Reading a nanobody's interface with the toxin RelE1

The nanobody covers a mostly helical surface of RelE1, a toxin from Brevundimonas, together with the edge of a strand. This surface mixes hydrophobic side chains with arginines and aspartates.

Target sequence: MNYRVRLLPPARSDLIRVSNFLAEVSPGAALRAADVLDKALRTLAMFPERAPKNRIGGRDMIVRFGQAGYVIRYRVVGADVIVTRIFHTLEDRSA

Starting nanobody: QVQLQQSGGGLVQAGGSLRLSCAASGRIFIPIVVGWFRQAPGKEREFVGGIRLSDGTTTYADSVRGRFTISRDDAKATVYLQMNSLKPEDTAVYYCATFIIGVDLRDERWYLIWGQGTQVTVSS

Numbering runs sequentially along each chain, without an antibody scheme. Every structure here, and every gain, loss or tie in binding, is a computed estimate rather than a measurement. Each mutant carries one or two swaps in the binder and is compared with the parent, the best design so far.

Q: The binder's Ser54, in CDR2, hydrogen-bonds to the target's Asp35 and rests against it. Does S54Y leave the nanobody binding better or worse than the parent?

A: Worse, by prediction. The mutant has no reliable placement on the target. A tyrosine ring probably carries the hydroxyl too far out to replace serine's short reach.

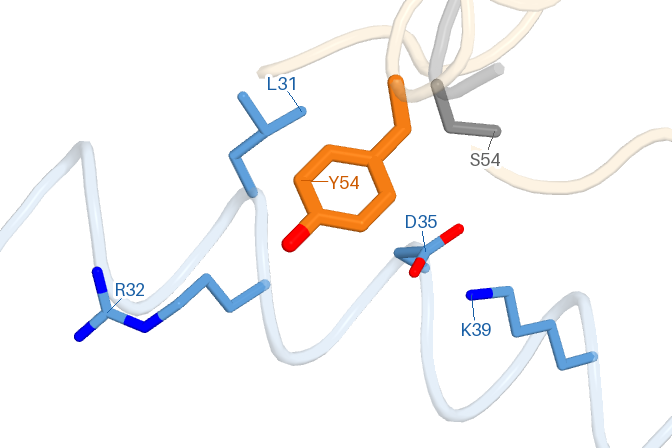
S54Y, with the old side chain gray, the new one orange, and the target's Leu31, Arg32, Asp35 and Lys39 blue. The close-ups each come from a single predicted structure, whose polar contacts are dashed; some don't hold up in repeat predictions, and the text doesn't count them.

Q: In the binder's CDR3, Ile101 nestles against the target's Leu15, Leu37, Asp38 and Leu41, while Gly102 makes a backbone hydrogen bond to Asp38. Does I101Y with G102L weaken the interaction?

A: Yes, the predicted interaction weakens greatly, and no trustworthy pose emerges. Both swaps add bulk to a close-fitting loop, so either could crowd it.

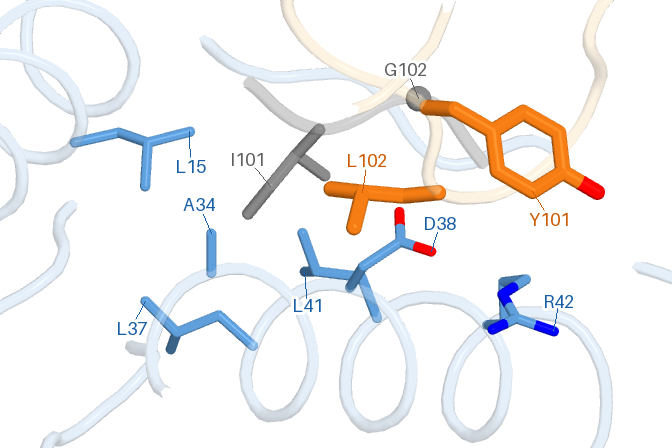
I101Y and G102L laid onto the parent's pose, near the target's Leu15, Leu37, Asp38 and Leu41.

Q: The binder's Phe29, in CDR1, grazes the target's Asn20. Its Arg52, in CDR2, forms a salt bridge with Asp38 and lies against the like-charged Arg42. Should F29Y with R52Y go into affinity maturation?

A: No; the pair is predicted to undermine binding, and the pose is uncertain. Losing the salt bridge is a plausible cause, though F29Y may contribute.

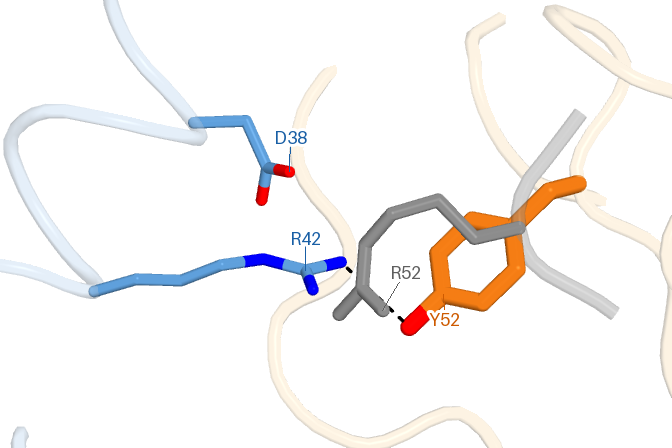
R52Y beside the target's Asp38 and Arg42.

Q: The binder's Ser54 bonds to the target's Asp35, and its Ile101 lies among three target leucines. Might the S54D, I101R mutant bind more poorly?

A: Yes, much poorer binding is expected, with no dependable pose. One swap sets an acid beside an acid and the other brings a charge into a hydrophobic patch, and either could be costly.

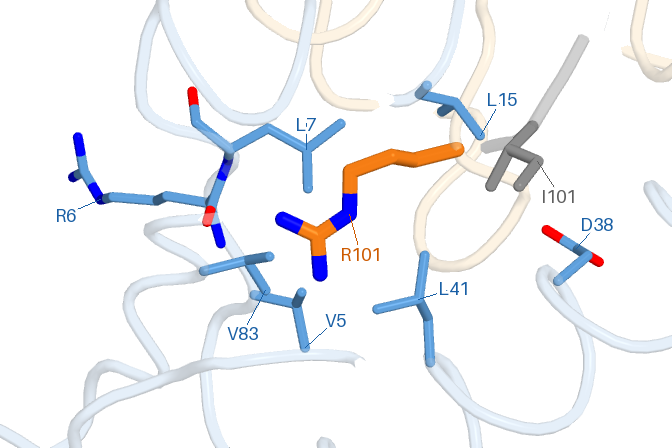
I101R laid onto the parent's pose, near the target's Leu7, Leu15, Asp38 and Leu41.

Q: The binder's Phe29 just reaches the target's Asn20, and Phe99, in CDR3, presses on Leu15 and Ile16. Is the parent better or worse off with F29L and F99Y?

A: Worse off, in the prediction, and the binder's position becomes unclear. A hydroxyl may suit those hydrophobic neighbours poorly, but the two swaps cannot be separated.

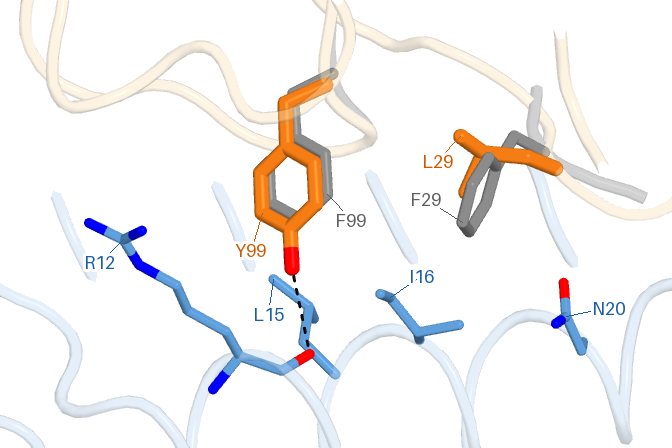
F99Y and F29L with the target's Arg12, Leu15, Ile16 and Asn20.

Q: The binder's Arg52 pairs with the target's Asp38, and its Phe99 covers Leu15 and Ile16. Does R52E with F99K weaken the interaction?

A: Yes, the modelled interaction is far weaker, with no convincing arrangement. Glutamate would repel Asp38, and lysine is a poor substitute for a hydrophobic ring; both may matter.

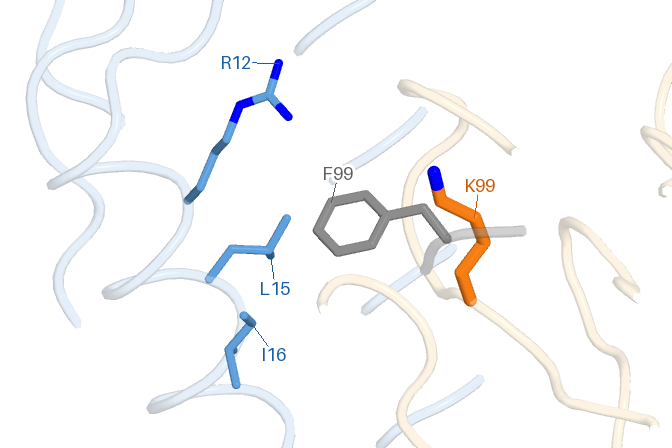
F99K near the target's Arg12, Leu15 and Ile16.

Q: Should F99V alone, replacing the binder's ring on the target's Leu15 and Ile16, go into affinity maturation?

A: No; it is predicted to undermine binding badly, leaving the pose in doubt. Valine is hydrophobic too, so the position apparently needs phenylalanine's size and shape as well.

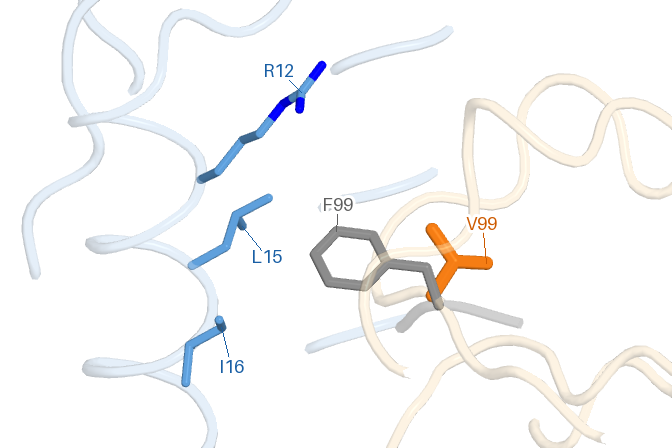
F99V near the target's Arg12, Leu15 and Ile16.

Q: The binder's Arg109, in CDR3, has a backbone hydrogen bond to the target's Arg12 and sits near the like-charged Arg6. Might R109K bind more poorly?

A: No; predicted binding is similar. Lys109 keeps the hydrogen bond, which probably depends little on the side chain. The close approach to Arg6 disappears without evident benefit, and the parent stays.

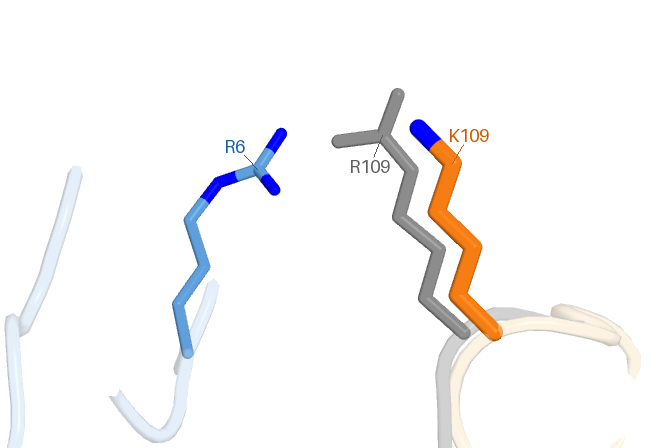
R109K beside the target's Arg6.

Q: The binder's Arg52 bridges to the target's Asp38 while leaning on Arg42. With R52T alone, does the nanobody hold the target better or worse than the parent does?

A: Worse, as computed, and no firm pose is found. Threonine is short and neutral, so the salt bridge it removes likely outweighs any repulsion from Arg42.

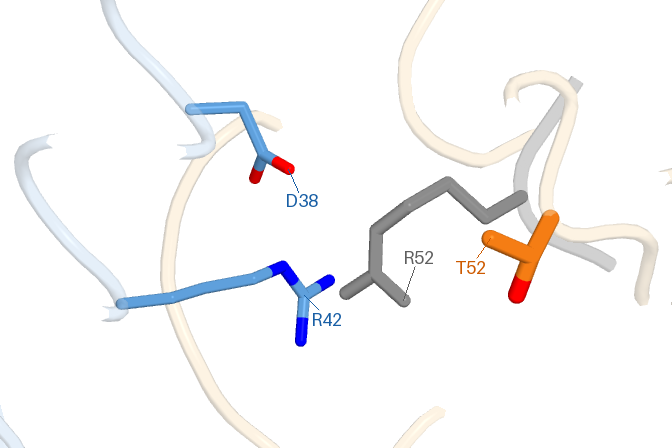
R52T with the target's Asp38 and Arg42.

Q: The binder's Ile32, in CDR1, rests on the target's Ala34. Does I32A weaken the interaction?

A: No, the predicted interaction tightens greatly, and this mutant becomes the parent. Ala32 only brushes the target's Leu31 and Ala34. The binder's Ile28 trades packing on Asn20 for a backbone hydrogen bond, and its Ile30 reaches Ala23.

There are costs: the binder's Gly102 loses its bond to Asp38, Arg52 stops leaning on Arg42, and Asp55 nears the like-charged Asp35. The contacts alone do not explain so large a gain, but a smaller side chain may let CDR1 settle more comfortably.

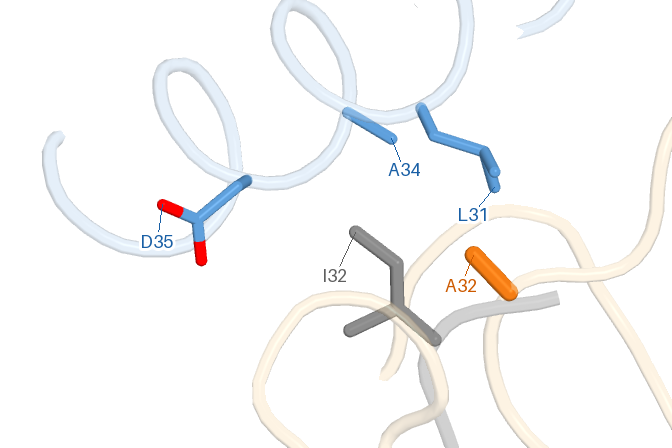
I32A beside the target's Leu31, Ala34 and Asp35.

Q: In the binder's CDR3, Ile100 lies on the target's Leu15, Ile16 and Ser19, and Tyr111 skims Arg12. Should I100P with Y111F go into affinity maturation?

A: No; predicted binding falls sharply, and the binder cannot be placed reliably. Proline could distort the loop and remove packing, although Y111F is not tested separately.

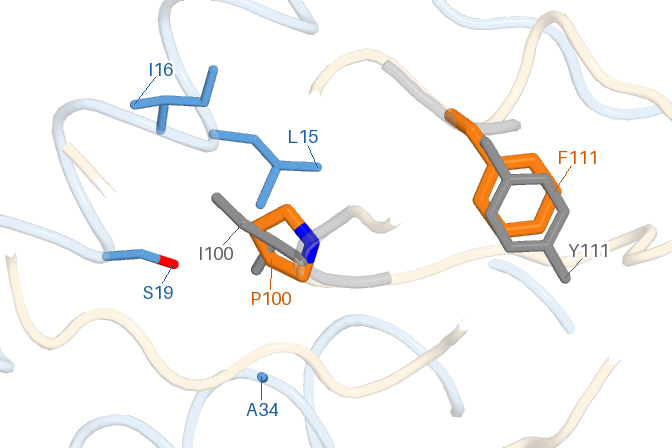
I100P and Y111F with the target's Leu15, Ile16, Ser19 and Ala34.

Q: The binder's Phe99 now contacts the target's Arg12, Leu15 and Ile16, while Arg109 sits near Arg6 and bonds to Arg12 through its backbone. Might the F99W, R109E mutant bind more poorly?

A: Yes, poorer binding is expected. Glu109 forms salt bridges with the target's Arg4 and Arg6, and the binder's Asp107 also pairs with Arg4. But Trp99 holds only Ile16, and CDR1's new contacts with Asn20 and Ala23 vanish. The lost contacts seem to outweigh the new charge pairs.

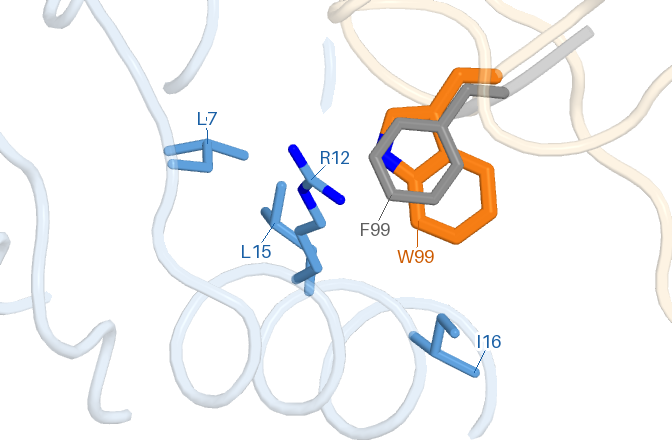
F99W with the target's Leu7, Arg12, Leu15 and Ile16.

Q: The binder's Gly102 lightly touches the target's Asp38. Val103 makes a backbone hydrogen bond to Asp38 and sits against Leu41 and Arg42. Do G102L and V103W together leave the nanobody binding better or worse than the parent?

A: Worse, in the model. The binder adopts a different pose, in which neither new residue keeps a steady hold on the target. The original site probably lacks room for this much bulk.

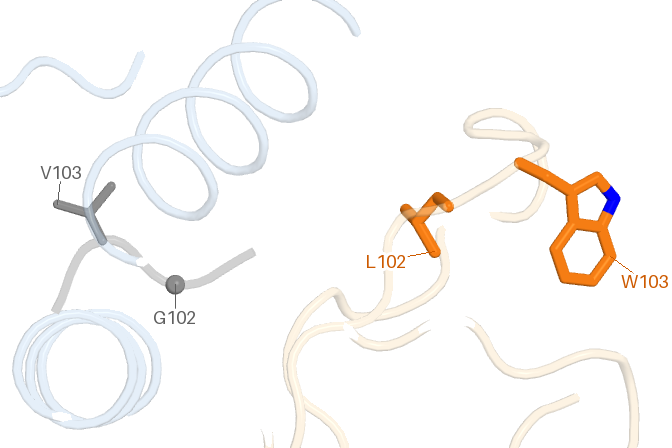
V103W and G102L, with the parent laid onto the mutant's pose and no target residue close enough to draw.

Q: The binder's Phe99 spans the target's Arg12, Leu15 and Ile16. Does F99W by itself weaken the interaction?

A: Yes, the predicted weakening is large. Trp99 again keeps only Ile16, suggesting that the bigger ring fits poorly, even though the binder's Gly102 recovers its bond to Asp38. The earlier double mutant loses less, so R109E may partly compensate there.

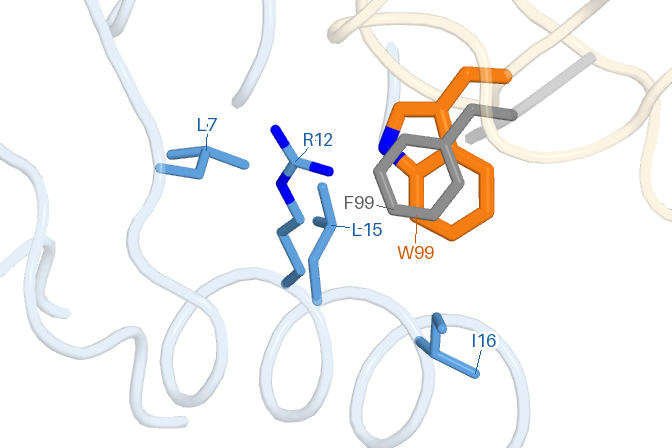
F99W alone, near the target's Leu7, Arg12, Leu15 and Ile16.

Q: The binder's Trp110, in CDR3, covers Val5 and Leu7 on the target's strand. Should W110A go into affinity maturation?

A: No; it is predicted to damage binding severely, and no credible pose remains. A methyl group presumably cannot cover the hydrophobic surface that the broad ring does.

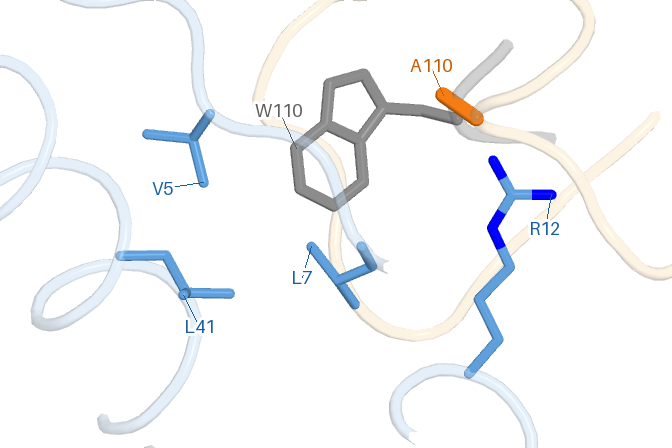
W110A near the target's Val5, Leu7, Arg12 and Leu41.

Q: The binder's Ile101 currently touches the target's Leu15, Asp38 and Leu41. Might I101Y alone bind more poorly?

A: Yes, far poorer binding is expected, with the pose unresolved. Tyrosine is harmful here even without G102L, probably because it is too large and polar for the space between the leucines.

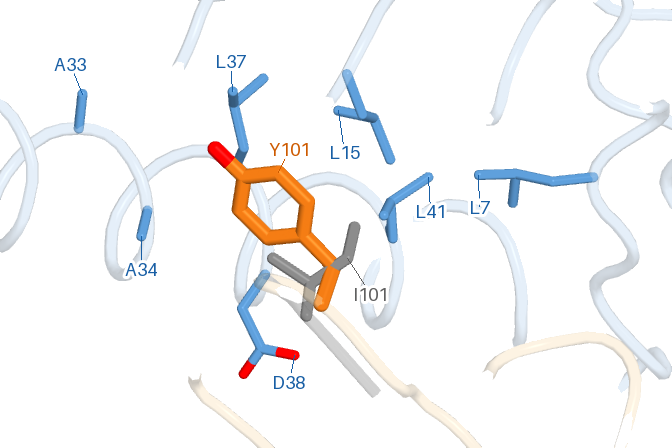
I101Y among the target's Leu15, Leu37, Asp38 and Leu41.

Q: The binder's Ser54 still touches and hydrogen-bonds to the target's Asp35. Does the S54T mutant bind better or worse than the parent?

A: Better, by prediction, and the new parent carries both I32A and S54T. Thr54 makes the same contacts. Unlike tyrosine or aspartate, it keeps a hydroxyl close to the backbone, and its extra methyl may improve the fit or steady the loop.

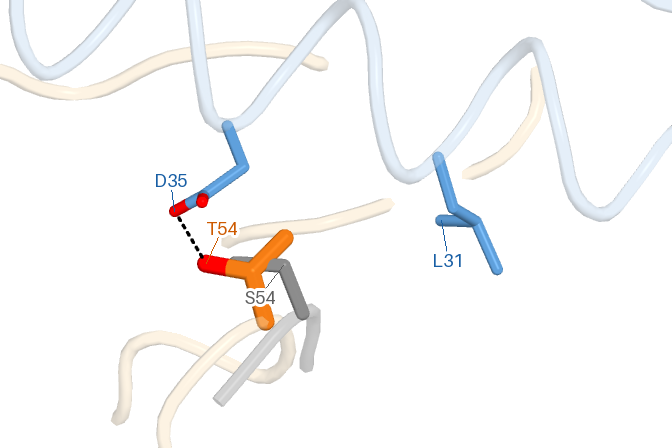
S54T beside the target's Leu31 and Asp35.

Q: The binder's Arg52 pairs with the target's Asp38 beside Arg42, and Leu112, in CDR3, has only glancing contact with Arg12 and Ile16. Does R52E with L112N weaken the interaction?

A: Yes, the computed interaction is much weaker, and the pose is unreliable. This fits the other mutants that lose Arg52's salt bridge, though L112N's share is unknown.

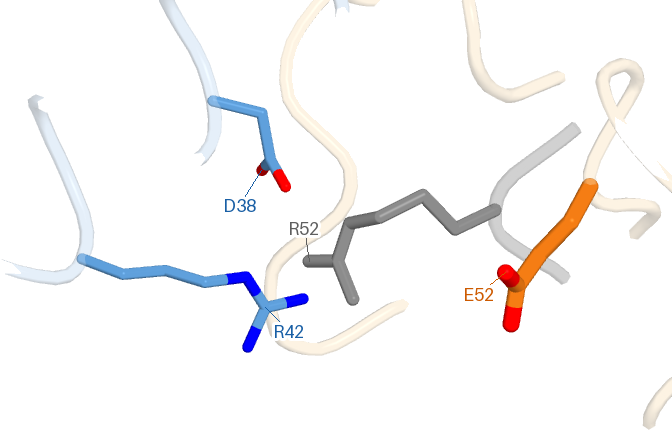
R52E with the target's Asp38 and Arg42.

Q: The binder's Ile101 sits against the target's Leu15, Leu37, Asp38 and Leu41, and its Leu112 brushes Arg12 and Ile16. Should I101V with L112E go into affinity maturation?

A: Yes; the pair is predicted to boost binding, and both swaps are kept. Val101 retains isoleucine's neighbours, while Glu112 forms a salt bridge with Arg12 and lies against Ile16. The binder's Phe29 also settles on Ile16, Ile100 reaches Ala34, and Gly102 regains its bond to Asp38. The new charge pair and a snugger loop are both plausible causes, and neither swap is isolated.

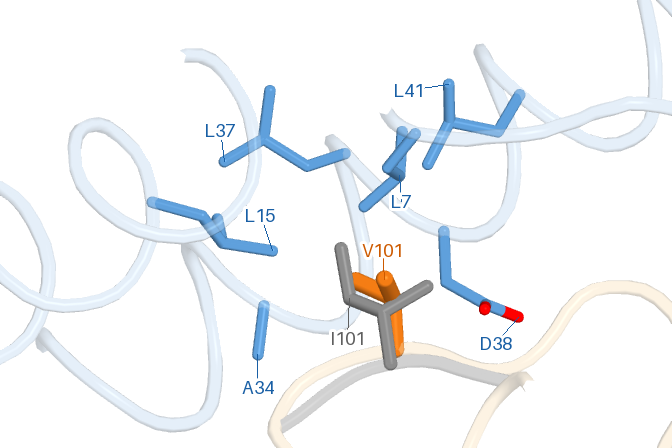
I101V among the target's Leu15, Leu37, Asp38 and Leu41.

The best design carries I32A, S54T, I101V and L112E. Its interface is modelled with confidence, and it is predicted to bind far better than the starting nanobody.

Final nanobody: QVQLQQSGGGLVQAGGSLRLSCAASGRIFIPAVVGWFRQAPGKEREFVGGIRLTDGTTTYADSVRGRFTISRDDAKATVYLQMNSLKPEDTAVYYCATFIVGVDLRDERWYEIWGQGTQVTVSS

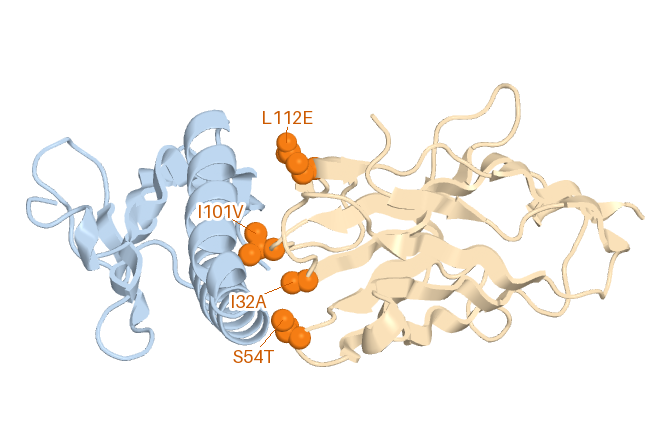
The final complex, with the target pale blue, the binder pale orange, and side chains that differ from the start as orange spheres.

For this target, the predictions favor a closely fitted hydrophobic CDR3. They prefer phenylalanine at binder position 99 on the target's Leu15 and Ile16, a compact branched residue at 101 among the leucines, and tryptophan at 110 over Val5 and Leu7. The binder's Ile100, Gly102 and Val103 appear worth keeping, though each is changed only in a pair. In CDR1, alanine is preferred to isoleucine at 32.

Around that core, the predictions favor polar partners: arginine at binder position 52 for the target's Asp38, threonine at 54 for Asp35, and possibly glutamate at 112 for Arg12. Position 109 accepts arginine or lysine. The predictions argue against extra bulk at 101 through 103, a much smaller or larger side chain at 99, tyrosine at 54, alanine at 110, and acids facing the target's aspartates.